# Side-chain swaps in a nanobody against ribosomal protein uS11c

The target is small ribosomal subunit protein uS11c: MAKPILRIGSRKNTRSGSRKNVRRIPKGVIHVQASFNNTIVTVTDVRGRVISWSSAGTCGFRGTRRGTPFAAQTAAGNAIRAVVDQGMQRAEVRIKGPGLGRDAALRAIRRSGILLSFVRDVTPMPHNGCRPPKKRRV

The starting binder is a nanobody: EVQLVESGGGLVQAGGSLRLSCAASGSTFSNNLVGWYRQAPGKQRVVVASIIFNGSTKYSNSVKGRFTISRDNAKNTVYLQMNSLKPEDTAVYYCWLLDADVNGYWGQGTQVTVSS

Predicted structure:
Amino acid sequence: MAKPILRIGSRKNTRSGSRKNVRRIPKGVIHVQASFNNTIVTVTDVRGRVISWSSAGTCGFRGTRRGTPFAAQTAAGNAIRAVVDQGMQRAEVRIKGPGLGRDAALRAIRRSGILLSFVRDVTPMPHNGCRPPKKRRV
Amino acid sequence: EVQLVESGGGLVQAGGSLRLSCAASGSTFSNNLVGWYRQAPGKQRVVVASIIFNGSTKYSNSVKGRFTISRDNAKNTVYLQMNSLKPEDTAVYYCWLLDADVNGYWGQGTQVTVSS
């Protein structure tokens, strides 16, 4: 720090400003859903409320480029930037799906500075009689 | 079981307006990510707008300033107000919801056709 002193950013938004800014969310869950033609990155708090999300499509990729590793990296970076700005320090990562973007998204998440407690693959196991979460497929 | 039912589609002239509705049963919108996608003929389904639990919204660049997403928690319904419609907005519009476990649900879609 070049200057020793300044009271910076210390003024809480007096709260009287009628704007309740987004609260700090120090811990959460980062979900990566990597299909063959898209990657969606969703960040939730520990209660499952979505606080940020991005996808290859929301980043402007179209057609087959939505399934690329670069699109996934971009989607992860965009979703995570918002939560880093909100003070997220720790996260669990849950990855679903076989798409090409899963490793690229994970690499972007690892570079974010958020401490990852663990990374889980929660892809449904479709082999033989263990159907994917059938419930809502169609 | 979560079900989403879209309504409000139809034929409208360019420059006109239309309001889509999506009613949910089996889940609530207030704590979830909810949004609208559209699929033009021969194209892939793409995002149009989204809203999260705290009311924050996002829009694709092609609809910013013309479309507004909103929700009515008492009716468990999300809306897409579409103004200044263009022929390029012609598509099937789908309501989409992610629940707390990030399971995704789609409605059946409603056709919007904008004639020049």

Residues are numbered sequentially along each chain, rather than by an antibody scheme. All structures and binding outcomes here are computed predictions, with no assay behind them.

The site centers on target strands carrying His31, Gln33, Thr42, Ile51 and Trp53, beside a loop that includes Gly48, Arg49 and Val50. The binder's CDR1 and CDR2 loops lie against the stretch from target Arg49 to Trp53, while CDR3 reaches target His31, Thr42, Gly48 and Trp53. Its framework meets target Thr58, Gly63 and Arg66.

Each mutant is made from, and compared with, the parent sequence, meaning the best design so far.

## Asn31Arg

Binder Asn31, in CDR1, only grazes target Arg49 and Val50. With Asn31Arg, the binder is predicted to hold the target far more loosely. No reliable pose emerges, perhaps because the swap brings a long, positive side chain toward an arginine-rich loop.

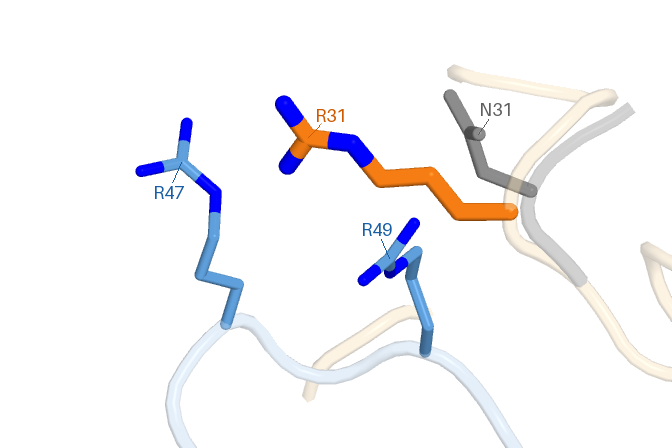
Asn31Arg near target Arg47 and Arg49, with the old side chain gray, the new one orange and target residues blue. Here and below, any dashes link polar atoms that lie close in one sampled model; the discussion ignores those that don't recur across predictions.

## Phe53His

Binder Phe53, in CDR2, rests against target Arg49 and Val50. Once Phe53His is in the sequence, predicted affinity is much lower. The binder's placement becomes uncertain. Histidine's smaller, more polar ring may cover this patch less well.

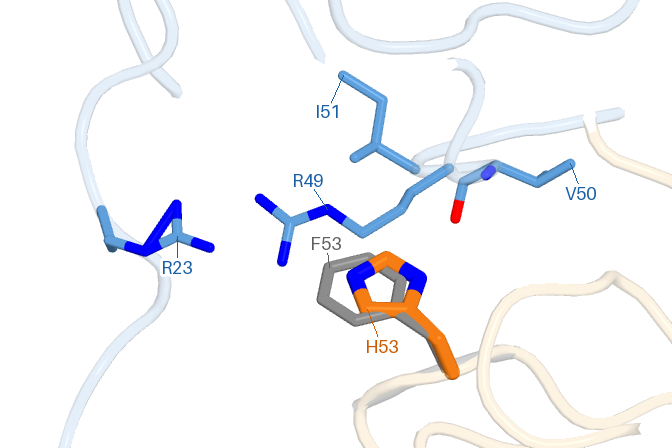
Phe53His laid onto the parent's pose, with target Arg23, Arg49, Val50 and Ile51.

## Gly104Glu

Binder Gly104, in CDR3, has no lasting contact with the target. There is reason to expect that Gly104Glu makes binding stronger, and this mutant becomes the parent sequence.

The pose shifts, and the glutamate brushes target Gln33 and Ile40. Such light contact explains little. A negative charge may suit this basic target, or replacing glycine may steady the loop.

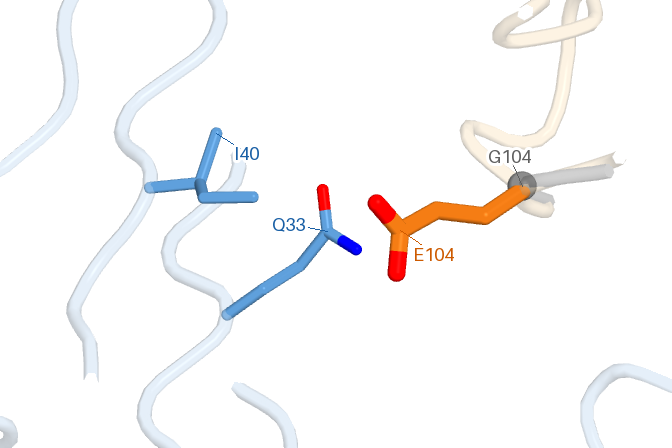
Gly104Glu with target Gln33 and Ile40.

## Trp96Met/Ala100Asn

In the binder's CDR3, Trp96 leans on target Trp53 and Ala100 on target Gly48. The Trp96Met/Ala100Asn mutant shows greatly diminished binding in the prediction. It has no dependable pose. Losing contact between aromatic rings could be costly, as could crowding the target loop, and the pair cannot separate these effects.

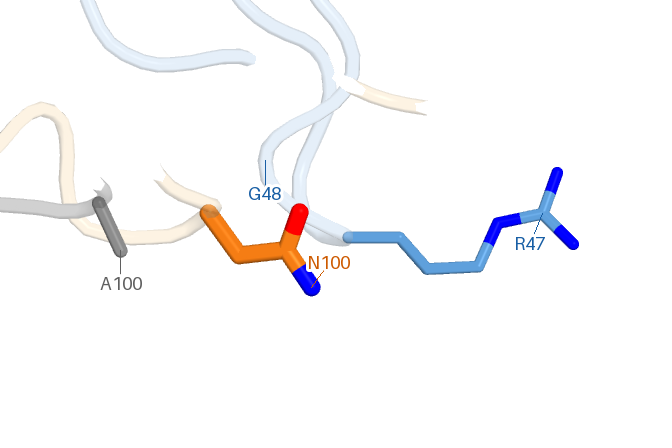
Ala100Asn with target Arg47 and Gly48.

## Val102Tyr/Glu104Leu

Binder Val102 sits against target His31 and Thr42, while binder Glu104 skims target Gln33 and Ile40. As a result of Val102Tyr/Glu104Leu, computed affinity falls sharply. No convincing complex forms. Tyrosine may be too bulky for the strand surface, but the helpful glutamate is also gone.

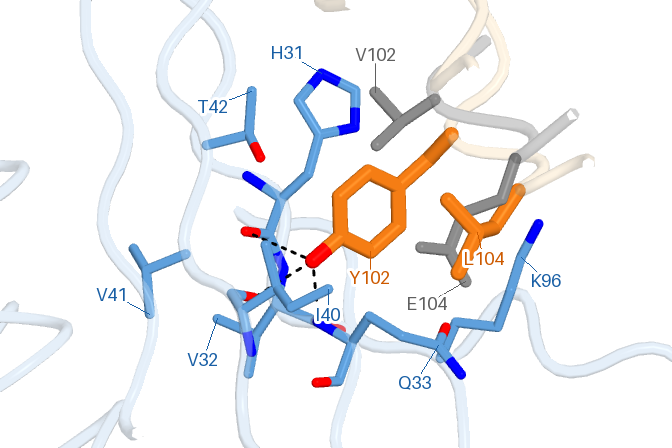
Val102Tyr/Glu104Leu with target residues including His31, Gln33, Ile40 and Thr42.

## Phe53Val/Glu104Ser

Binder Phe53 now covers target Arg49, Val50 and Ile51, and binder Glu104 lies lightly against target Gln33 and Ile40. With Phe53Val/Glu104Ser, the binder is expected to bind far more loosely. Its position is unresolved. The mutant gives up both a broad ring and a negative charge, and either could matter.

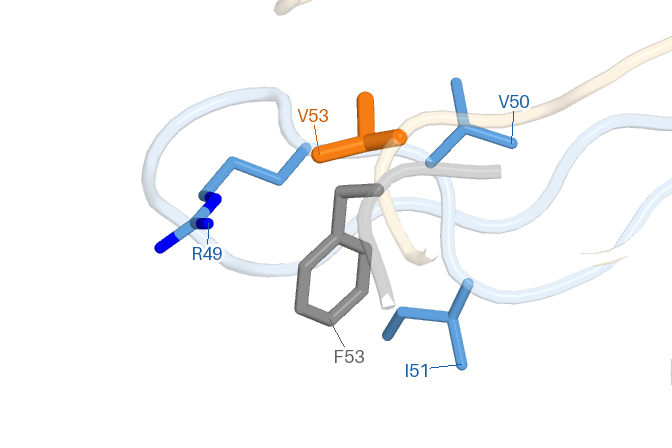
Phe53Val with target Arg49, Val50 and Ile51.

## Leu33Tyr/Phe53Met

Binder Leu33, in CDR1, contacts target Val50 and Trp53, and binder Phe53 lies over target Arg49 to Ile51. Once Leu33Tyr/Phe53Met is in place, modelled affinity is far lower. There is no trustworthy pose to inspect. Tyrosine may overfill its space, or flexible methionine may be a poor substitute for a flat ring.

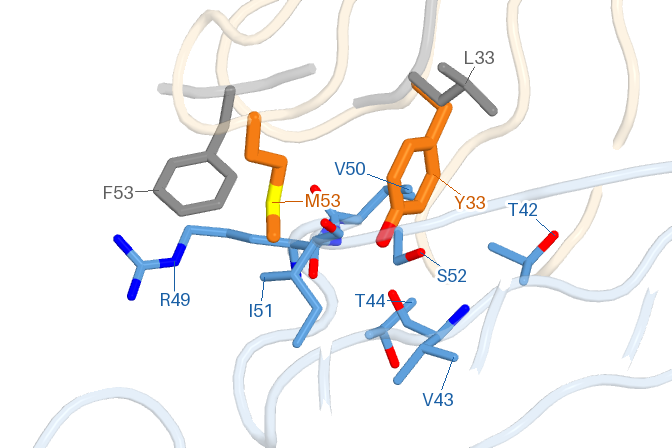
Leu33Tyr/Phe53Met laid onto the parent's pose, with target residues including Thr42, Arg49, Val50 and Ile51.

## Ile52Phe

Binder Ile52, in CDR2, nestles against target Ile51. Ile52Phe can be expected to make binding much weaker.

The phenylalanine touches both Ile51 and Trp53 of the target, and binder Leu98 and Glu104 gain packing on target Thr42 and Ile40, respectively. However, binder Ser50 loses its packing and hydrogen bond with target Trp53, and binder Lys58 loses its bond to that residue's backbone. The larger ring seems to disturb its neighbors' fit.

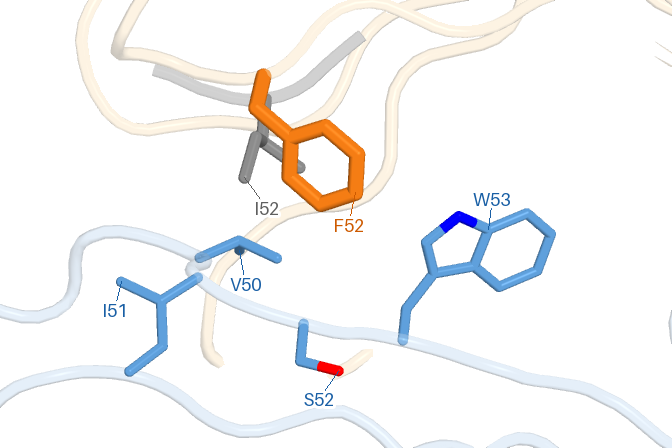
Ile52Phe with target Val50, Ile51, Ser52 and Trp53.

## Leu33Ile/Ile52Phe

Binder Leu33 meets target Val50 and Trp53, and binder Ile52 meets target Ile51. For the Leu33Ile/Ile52Phe mutant, predicted binding is severely diminished. No clear docking arrangement appears. Ile52Phe is already unfavorable alone, so we learn only that isoleucine at binder position 33 does not rescue it.

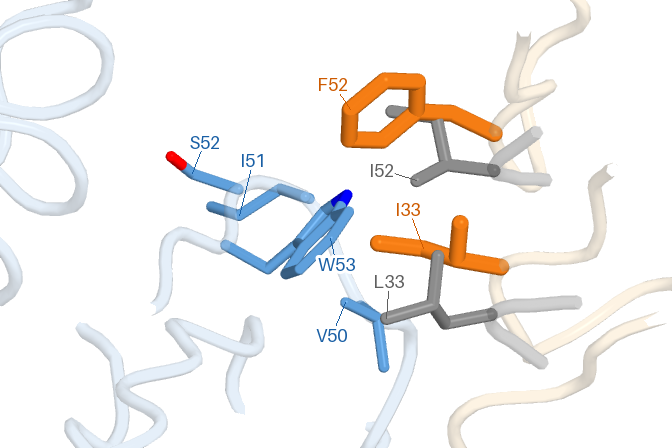
Leu33Ile/Ile52Phe with target Val50, Ile51, Ser52 and Trp53.

## Val102Gly

Binder Val102 lies on target His31 and Thr42. As a result of Val102Gly, predicted affinity drops steeply.

Glycine makes only glancing contact with target His31, Gln33 and Lys96. Binder Trp96 and Leu98 gain packing on target Ile40 and Thr42, respectively, and the backbone of binder Ala100 hydrogen-bonds to target His31. These additions apparently cannot offset removing the side chain, which may also leave CDR3 too flexible.

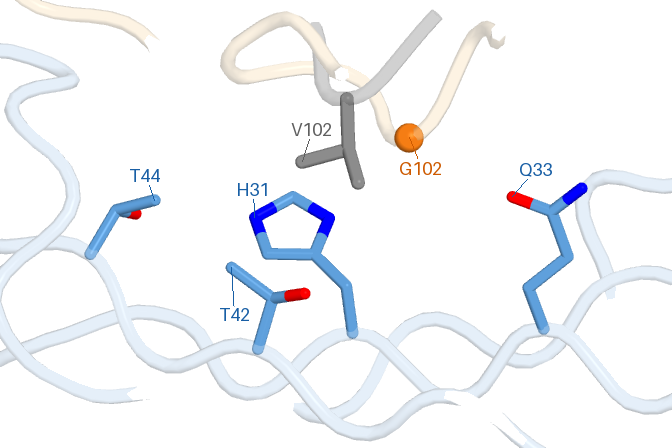
Val102Gly with target His31, Gln33, Thr42 and Thr44.

## Leu33Ala

Binder Leu33 presses against target Val50 and Trp53. With Leu33Ala, the binder is predicted to hold the target far more tightly, and this becomes the parent sequence.

Alanine keeps the contact with target Trp53, while binder Leu98 settles across target Ile40, Thr42 and Trp53. The smaller residue probably lets CDR3 seat better. Binder Phe53 leaves target Val50, and the hydrogen bonds from binder Ser50 and Lys58 to target Trp53 disappear. Those bonds are thus dispensable here, so their loss may not be the whole story for Ile52Phe.

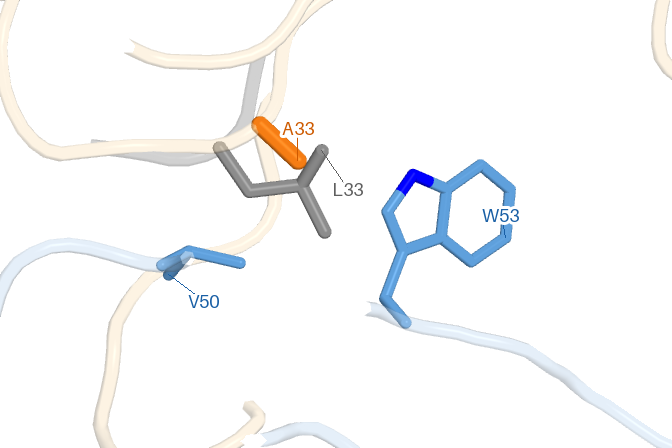
Leu33Ala with target Val50 and Trp53.

## Trp96Tyr/Ala100Asn

Binder Trp96 contacts target Trp53, and the backbone of binder Ala100 now hydrogen-bonds to target His31. Once Trp96Tyr/Ala100Asn is introduced, computed affinity is much lower.

Tyrosine still meets target Trp53, and asparagine bonds to the backbone of target Gly48. But binder Leu98 and Val102 both leave target Thr42, and binder Asn103 loses its hydrogen bond to target Lys96, suggesting that CDR3 is displaced. Both mutants containing Ala100Asn also replace binder Trp96, so neither swap can be singled out.

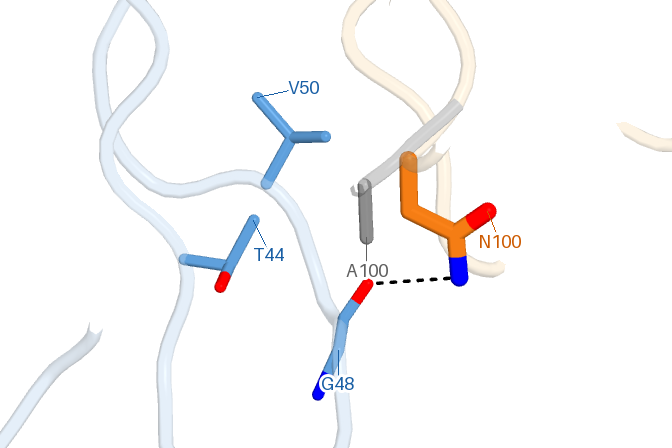
Ala100Asn with target Thr44, Gly48 and Val50.

## Ser50Pro

Binder Ser50, in CDR2, sits against target Trp53. There is reason to expect that Ser50Pro weakens binding greatly.

Proline retains that contact, but binder Ala33 moves from target Trp53 to Val50, and binder Val47 parts from target Thr58. Proline restricts the backbone and lacks an amide hydrogen, so it may distort the strand that supports this face of the nanobody.

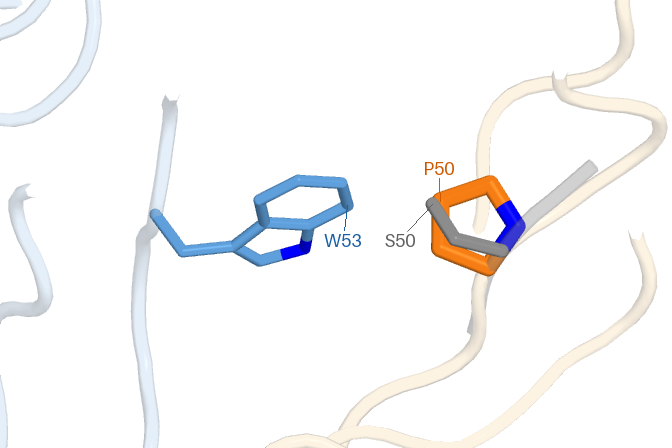
Ser50Pro with target Trp53.

## Phe53Tyr/Val102Ser

Binder Phe53 rests on target Arg49 and Ile51, while binder Val102 spans target His31, Gln33, Ile40 and Thr42. The Phe53Tyr/Val102Ser mutant shows enhanced binding in the prediction, and both swaps enter the parent sequence.

Tyrosine preserves the ring's contacts, and serine trades valine's packing for a hydrogen bond to target Thr42. Binder Asn31 gains contact with target Gly48, and binder Ala33 shifts from target Trp53 to Val50. Serine plausibly offers a polar anchor that glycine cannot, though the gain belongs to the pair.

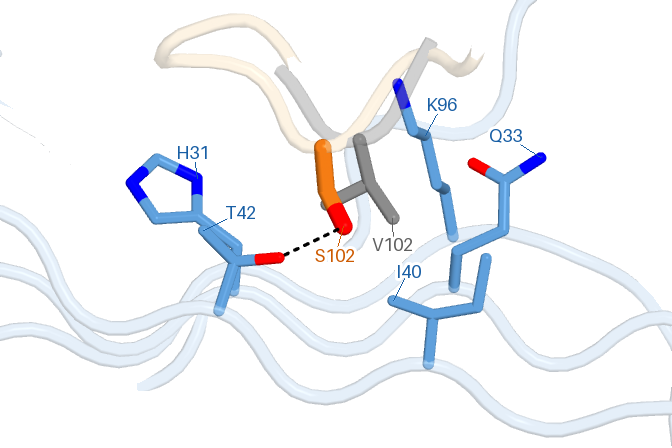
Val102Ser with target His31, Gln33, Ile40, Thr42 and Lys96.

## Leu98Trp

Binder Leu98, in CDR3, bridges target Ile40, Thr42 and Trp53. As a result of Leu98Trp, modelled affinity decreases greatly.

Tryptophan touches target Ile40 and Trp53 and hydrogen-bonds to target Thr42, while binder Ala33 and Ile52 also reach target Trp53. Farther away, binder Asn31, Gln44 and Val47 lose their holds on target Gly48, Gly63 and Thr58, respectively. The bulky ring may tilt the binder, gaining local contacts at the expense of the edges.

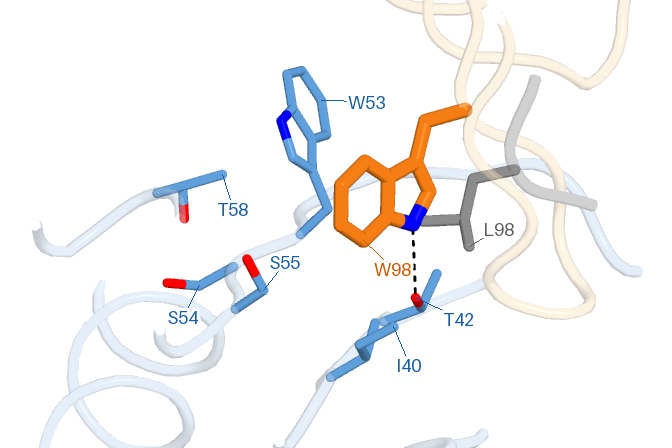
Leu98Trp with target residues including Ile40, Thr42, Trp53 and Thr58.

## Asn31Leu/Leu98Gln

Binder Asn31 lies against target Gly48 and Arg49 and shares a backbone hydrogen bond with target Val50. Binder Leu98 covers target Ile40, Thr42 and Trp53. With Asn31Leu/Leu98Gln, the binder is expected to bind far more loosely. No credible pose is found. Polar glutamine may suit the largely hydrophobic patch poorly, though leucine beside the target loop could also contribute.

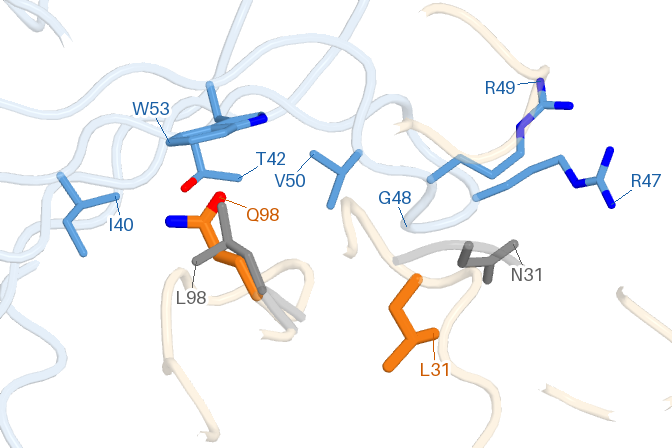
Asn31Leu/Leu98Gln laid onto the parent's pose, with target residues including Ile40, Thr42, Gly48, Arg49 and Trp53.

## Ile52Pro/Asn103Ser

Binder Ile52 touches target Ile51, and binder Asn103 hydrogen-bonds to target Lys96. Once Ile52Pro/Asn103Ser is in the sequence, predicted affinity is lower.

Both replacements keep those contacts. Binder Tyr53 gains hydrogen bonds to target Arg49 and the Val50 backbone, and binder Ser102 gains one to the target His31 backbone. Yet binder Tyr53 no longer packs against target Ile51, nor binder Asn31 against target Gly48. The lost packing may outweigh the new bonds, but neither swap is tested alone.

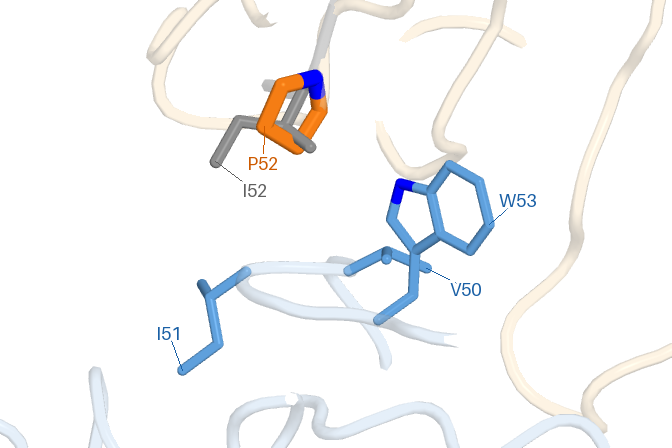
Ile52Pro with target Val50, Ile51 and Trp53.

## The best design

The best design carries Leu33Ala/Phe53Tyr/Val102Ser/Gly104Glu. It has a confidently modelled interface and is predicted to bind far more strongly than the starting nanobody.

Its sequence is: EVQLVESGGGLVQAGGSLRLSCAASGSTFSNNAVGWYRQAPGKQRVVVASIIYNGSTKYSNSVKGRFTISRDNAKNTVYLQMNSLKPEDTAVYYCWLLDADSNEYWGQGTQVTVSS

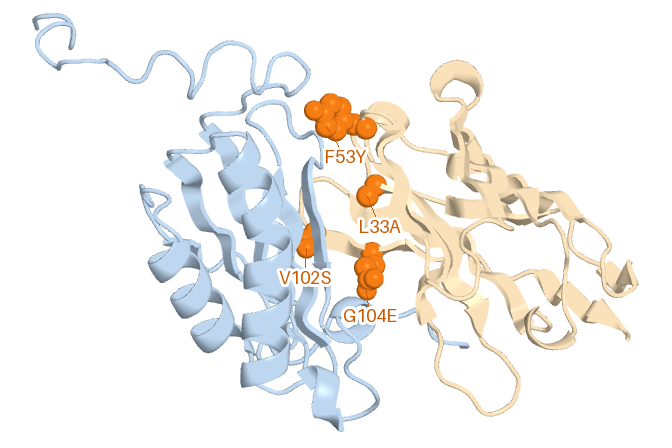
The final complex, with the target pale blue, the binder pale orange and side chains that differ from the start shown as orange spheres.

## What this target wants from a binder

The predictions favor a closely fitted hydrophobic center, with binder Leu98 across target Ile40, Thr42 and Trp53, and binder Trp96 and Ser50 against that same tryptophan. A small alanine at binder position 33 appears to make room for this arrangement.

Along the target loop and adjoining strand, they favor binder Asn31 beside Gly48 to Val50, binder Ile52 on Ile51, and tyrosine or phenylalanine at binder position 53 over Arg49 and Ile51.

At the CDR3 edge, the favored residues are small or polar. Binder Ala100, Ser102 and Asn103 hydrogen-bond to target His31, Thr42 and Lys96, respectively, and binder Glu104 rests on target Ile40. The framework contributes too, with binder Gln44 at target Arg62 and Gly63 and binder Val47 at target Thr58.

In the binder, the predictions argue against arginine at 31, proline at 50, histidine at 53, glycine at 102 and large rings at 52 or 98. A swap that adds contacts is not favored if it unsettles the fit of the rest of the interface.